# Editing a minibinder against an archaeal lipoate-protein ligase

The starting design is a 72-residue minibinder that lays its first and third helices against an archaeal lipoate-protein ligase, or possibly a single domain of that enzyme. All structures and binding effects here are computed estimates that no experiment has checked.

Target sequence: MGPRIRRAERKVPGGKLVQMTVDHDGAIRLTGDFFLHPEDELADLESFLSSLPRAGRDETVTLVREYVQSSGVTMIGLRPEDLADLLAEVRP

Starting binder: SVHLSKAQMQAIFARVIELIKEEGLSEEEAFEELVRLIEEEAGVPPTEEEKEDYRIDHDEMWENVQAQLARQ

On binder helix 1, Lys6, Met9, Gln10 and Phe13 gather around the target's Phe35, while Ala14 and Ile17 rest against its His37. On helix 3, Asp57, Glu60 and Met61 surround the target's Ile76, and Asn64 and Gln68 hydrogen-bond to the stretch just before it.

Each candidate is compared with the parent sequence, meaning the best design so far. Edits always refer to binder residues.

## 1. Gln10Lys + Glu60Trp

Gln10Lys + Glu60Trp is predicted to destabilize the complex. Lys10 forms a salt bridge with the target's Glu39 but gives up glutamine's hydrogen bond to the backbone of target Leu36. Trp60 leaves the target's Ile76 and Gly77 to lie against its Arg65, Met75, Arg79 and Pro80, making new backbone bonds there.

Meanwhile, the binder's Asn64 loses its bond to target Met75, and its Met9 comes off target Phe35. These losses may outweigh the additions, though neither edit can be blamed individually.

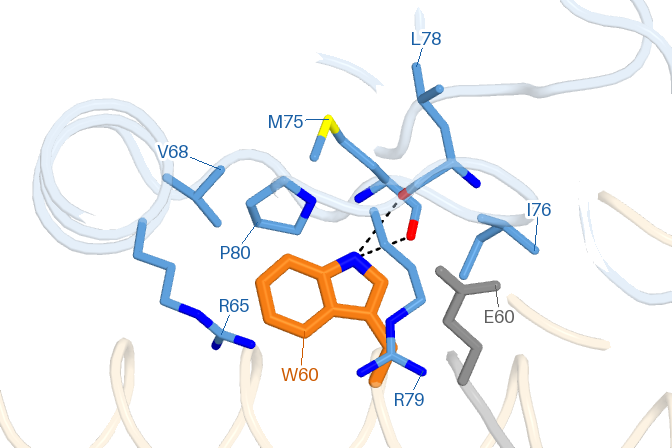
Glu60Trp near target Arg65, Met75, Arg79 and Pro80, with the old side chain gray, the new one orange and target residues blue. The close-ups each come from a single predicted structure, whose polar contacts are dashed; a bond that most other predictions lack is treated as absent in the text.

## 2. Lys6Arg + Gln10His + Gln68Glu

With Lys6Arg + Gln10His + Gln68Glu, predicted affinity falls sharply. No reliable bound arrangement emerges, so there are no new contacts to inspect. All three original side chains donate hydrogen bonds to target backbone: Lys6 to Gly32 and Phe34, Gln10 to Leu36, and Gln68 to Gly72 and Val73. Disturbing both helices' anchors together may be too much, especially as a charged glutamate cannot donate to a carbonyl.

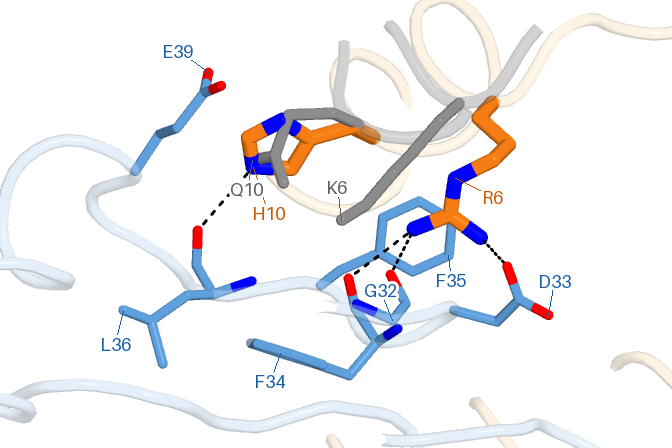
Gln10His and Lys6Arg beside target Gly32 through Leu36 and Glu39.

## 3. Gln10Lys + Phe13Tyr

Gln10Lys + Phe13Tyr gives a predicted loss. Lys10 again trades the bond to the target's Leu36 for a salt bridge with its Glu39, while Tyr13 keeps phenylalanine's contacts with target Phe35 and Ile76. The binder's Glu60, Asn64 and Gln68 also shed hydrogen bonds. Both losing candidates with Lys10 suggest that an exposed charge pair is a poor substitute for the backbone bond.

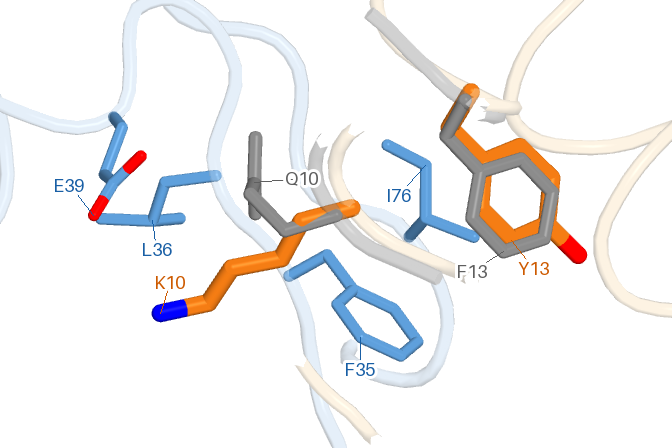
Gln10Lys and Phe13Tyr with target Phe35, Leu36, Glu39 and Ile76.

## 4. Gln10Ile

Gln10Ile alone is predicted to diminish binding severely. The binder no longer settles convincingly on the target. Isoleucine is shorter, branched and unable to hydrogen-bond through its side chain, so the likely cost is glutamine's link to the target's Leu36 backbone, along with its fit against Phe35 and Glu39.

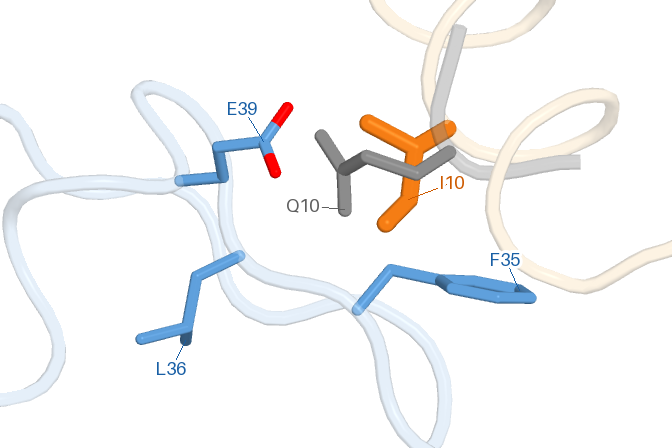
Gln10Ile next to target Phe35, Leu36 and Glu39.

## 5. Gln10Phe + Phe13Ile + Val65Asn

Gln10Phe + Phe13Ile + Val65Asn brings a large predicted loss. Its placement is too uncertain to interpret. The binder gives up the amide at position 10 and the ring that spans the target's Phe35 and Ile76, whereas its Val65 only grazes target Thr74. Given candidate 4, losing Gln10 could be explanation enough.

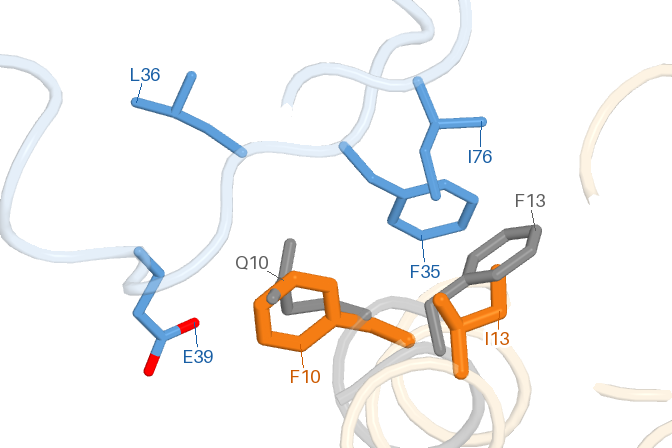
Gln10Phe and Phe13Ile with target Phe35, Leu36, Glu39 and Ile76.

## 6. Lys6Leu

Predicted affinity falls with Lys6Leu. Leucine still touches the target's Phe35, but the hydrogen bonds to its Gly32 and Phe34 backbone disappear. Nonpolar contact alone seems insufficient beside this exposed backbone.

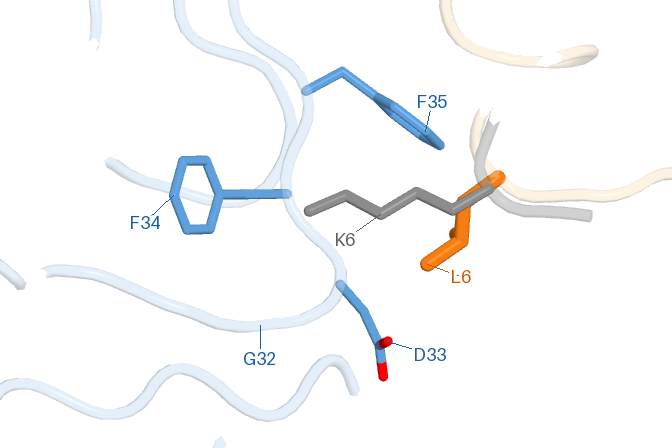
Lys6Leu beside target Gly32, Asp33, Phe34 and Phe35.

## 7. Lys6His

Lys6His is predicted to stabilize the complex. Histidine lets go of the target's Gly32, but keeps the bond to its Phe34 backbone and the contact with Phe35, and adds packing against Asp33. The ring plausibly succeeds by offering a flat surface together with the hydrogen bonding that leucine lacks. This becomes the parent sequence.

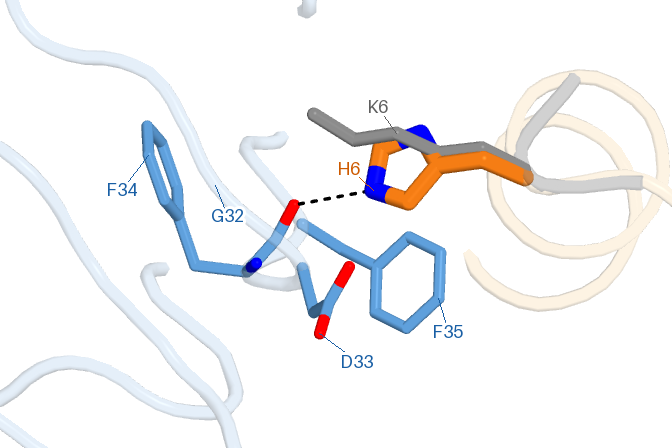
Lys6His beside target Gly32, Asp33, Phe34 and Phe35.

## 8. Met61Asn + Arg71Glu

Met61Asn + Arg71Glu leaves predicted affinity essentially unchanged. The binder shifts, and Asn61 bonds to the target's Gly77 backbone in place of methionine's packing on Ile76. Glu71 stays against target Gln69, now bonding through backbone.

The binder's Asp57 and Glu60 come off target Ile76, but its Ile17 moves onto that residue, and its Glu18 and Asn64 find new hydrogen bonds. The exchanges appear to cancel, and the parent sequence stays.

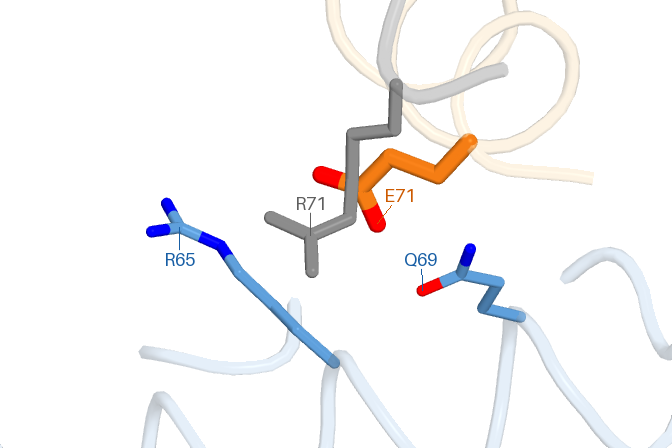
Arg71Glu near target Arg65 and Gln69, with the old binder laid onto the new pose.

## 9. Ile17Gln + Val65Asp + Arg71Thr

Ile17Gln + Val65Asp + Arg71Thr is predicted to destabilize the complex greatly. The model cannot place this binder with confidence. In the parent sequence, Ile17 covers the target's His37 and Thr74, Val65 brushes the same threonine, and Arg71 contacts target Gln69. Putting polar and charged groups in that nonpolar packing could be costly, but the edits cannot be separated.

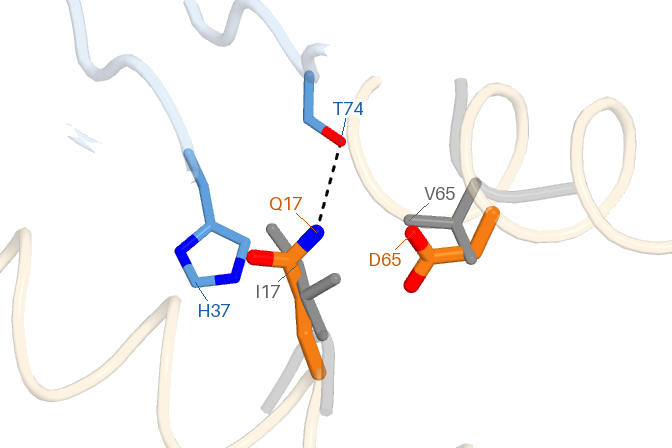
Ile17Gln and Val65Asp around target His37 and Thr74.

## 10. Ala14Arg + Glu60Trp

For Ala14Arg + Glu60Trp, the result is a predicted loss. Arg14 stays on the target's His37 and adds a salt bridge to its Glu39, another pairing with that glutamate that brings no overall gain. Trp60 lies against target Pro13 and Arg79, giving up the packing on Ile76 and the bond to Gly77 without forming a replacement hydrogen bond.

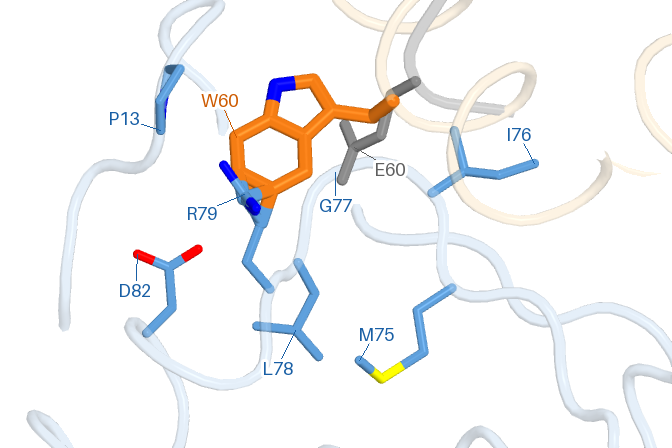
Glu60Trp with target Pro13, Met75 through Arg79, and Asp82.

## 11. Glu60Trp

Glu60Trp by itself is predicted to diminish binding. The ring lies along the target's Ile76, Gly77, Leu78 and Arg79, but the bond to the Gly77 backbone is gone and the indole NH finds no target partner. In this setting, extra surface apparently does not repay the missing polar contact.

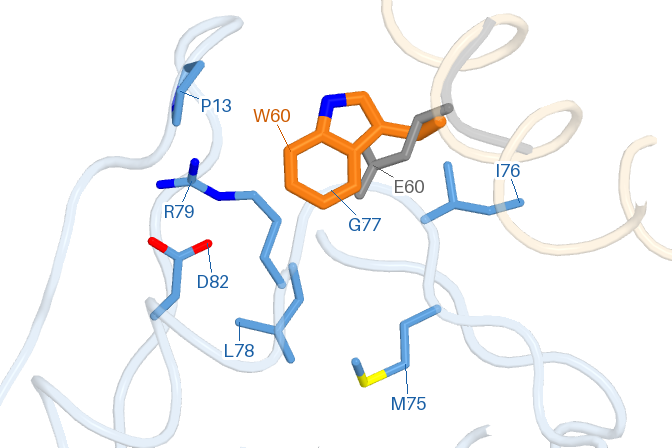
Glu60Trp beside target Met75 through Arg79, with Pro13 and Asp82 also drawn.

## 12. Ile17Leu + Asn64Ala

Ile17Leu + Asn64Ala lowers predicted affinity. Leu17 preserves the packing on the target's His37 and Thr74. Ala64 cannot bond to the target's Met75 backbone and only skims Thr74, and the binder's Gln68 loses some of its hold on target Gly72 and Val73. The contacts point toward position 64, although it is not changed alone.

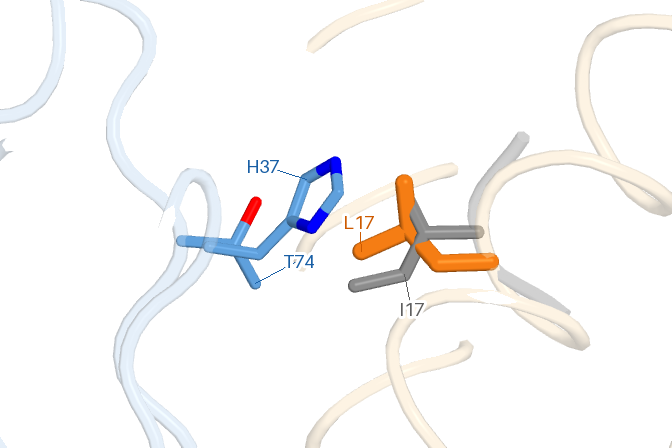
Ile17Leu against target His37 and Thr74.

## 13. His6Lys + Glu60Trp + Asn64Gln

His6Lys + Glu60Trp + Asn64Gln is predicted to boost binding. Lys6 returns to its original contacts. Gln64, one methylene longer than asparagine, keeps the bond to the target's Met75 backbone and adds packing on its Val68, Thr74 and Met75. Trp60 bonds to the backbone of target Met75 and Leu78 and packs against Met75, Arg79 and Pro80. The binder's Glu63 gains a salt bridge with target Arg65, though its Gln68 loses some hydrogen bonding.

Trp60 sits much as in candidate 1, but here the binder keeps Gln10 and the backbone bond from position 64. Glutamine may let the tryptophan settle without that sacrifice, though the gain belongs to the combination. All three edits enter the parent sequence.

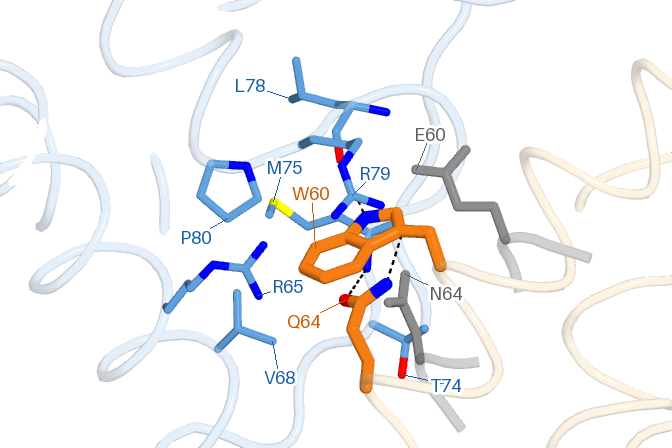
Glu60Trp and Asn64Gln among target Arg65, Val68, Thr74, Met75, Leu78, Arg79 and Pro80.

## 14. Gln64Lys

Predicted affinity falls steeply with Gln64Lys. No dependable pose remains. Glutamine fits a neutral amide against the target's Met75 backbone, beside Val68 and Thr74. Lysine can also donate hydrogen bonds, but its length and charge probably suit this partly enclosed spot poorly.

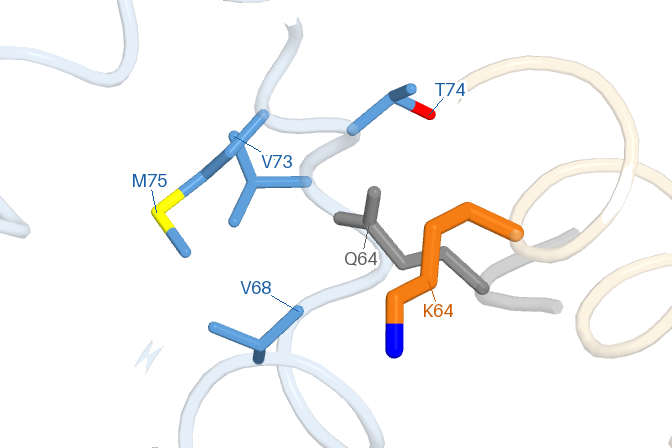
Gln64Lys near target Val68, Val73, Thr74 and Met75.

## 15. Phe13Tyr + Gln66Glu

Phe13Tyr + Gln66Glu yields a predicted gain. Tyr13 packs on the target's Phe35 and Ile76 just as phenylalanine does, and position 66 has no lasting target contact before or after, so the edited residues' contacts do not explain the result.

Elsewhere, the binder's Gln68 recovers bonds to target Gly72 and Thr74, and its Gln10 touches target Glu39 again, while other contacts lapse, including the salt bridge from binder Asp57 to target Lys16. Both edits are carried forward. Their success makes Tyr13 a less likely culprit in candidate 3.

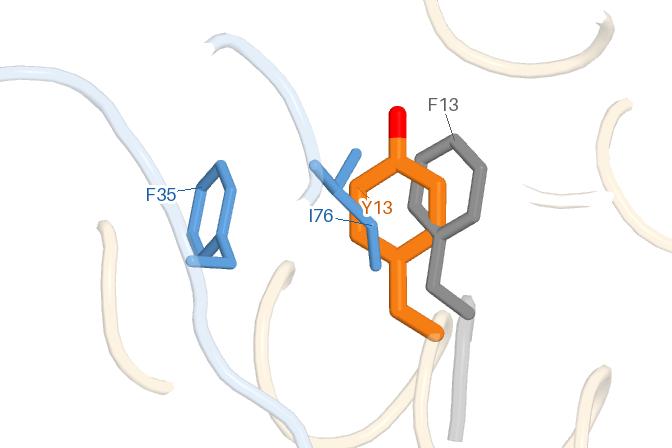
Phe13Tyr with target Phe35 and Ile76.

## 16. Trp60Ala

Trp60Ala is predicted to destabilize the complex substantially. Alanine has no consistent contact with the target, losing the bonds to its Met75 and Leu78 backbone and the packing on Arg79 and Pro80. The salt bridge from binder Glu63 to target Arg65 also goes. Tryptophan, unfavorable as a lone edit in candidate 11, appears central once it is seated this way.

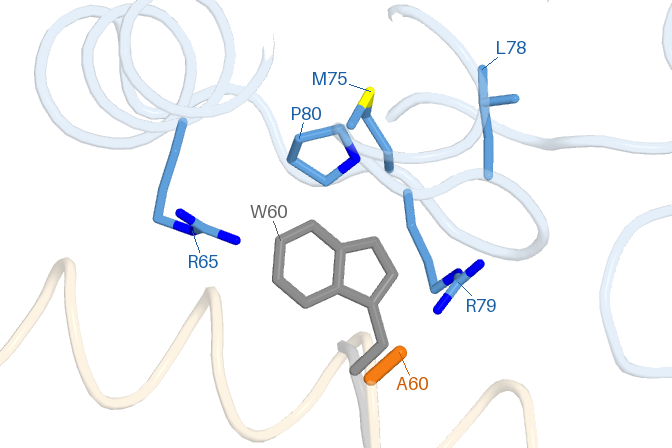
Trp60Ala with target Arg65, Met75, Leu78, Arg79 and Pro80.

## The final design and what the target wants

The best design is candidate 15, which carries Phe13Tyr + Glu60Trp + Asn64Gln + Gln66Glu relative to the start. Its interface is modeled with confidence, and its predicted affinity is far higher than the starting binder's.

Final binder: SVHLSKAQMQAIYARVIELIKEEGLSEEEAFEELVRLIEEEAGVPPTEEEKEDYRIDHDWMWEQVEAQLARQ

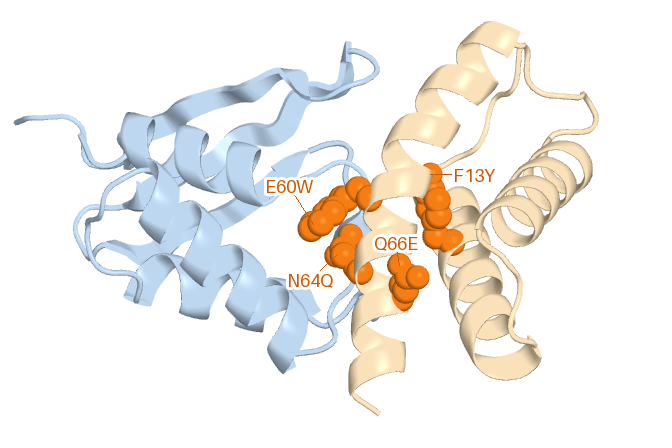
The final complex, with the target pale blue, the binder pale orange and side chains that differ from the start shown as orange spheres.

The predictions favor side chains that hydrogen-bond to the target's exposed backbone while packing against its neighboring residues. On binder helix 1, that means lysine or histidine at position 6, with histidine ahead in the only direct comparison, and glutamine at 10. An aromatic residue at 13 spans the target's Phe35 and Ile76, and an aliphatic one at 17 covers its His37 and Thr74.

On binder helix 3, they favor Trp60 together with Gln64, both bonding to the target's Met75 backbone, with Gln68 holding the target's Gly72 to Thr74 stretch. Binder positions 61 and 71 look more tolerant.

They disfavor purely nonpolar side chains at binder positions 6 and 10, lysine at 64, and probably alanine there too. Trading a backbone bond for a salt bridge to the target's Glu39 also looks unpromising. Tryptophan at binder position 60 is favored only where its ring can reach the target backbone and the neighboring bonds survive, and once it does, removing it carries a large predicted cost.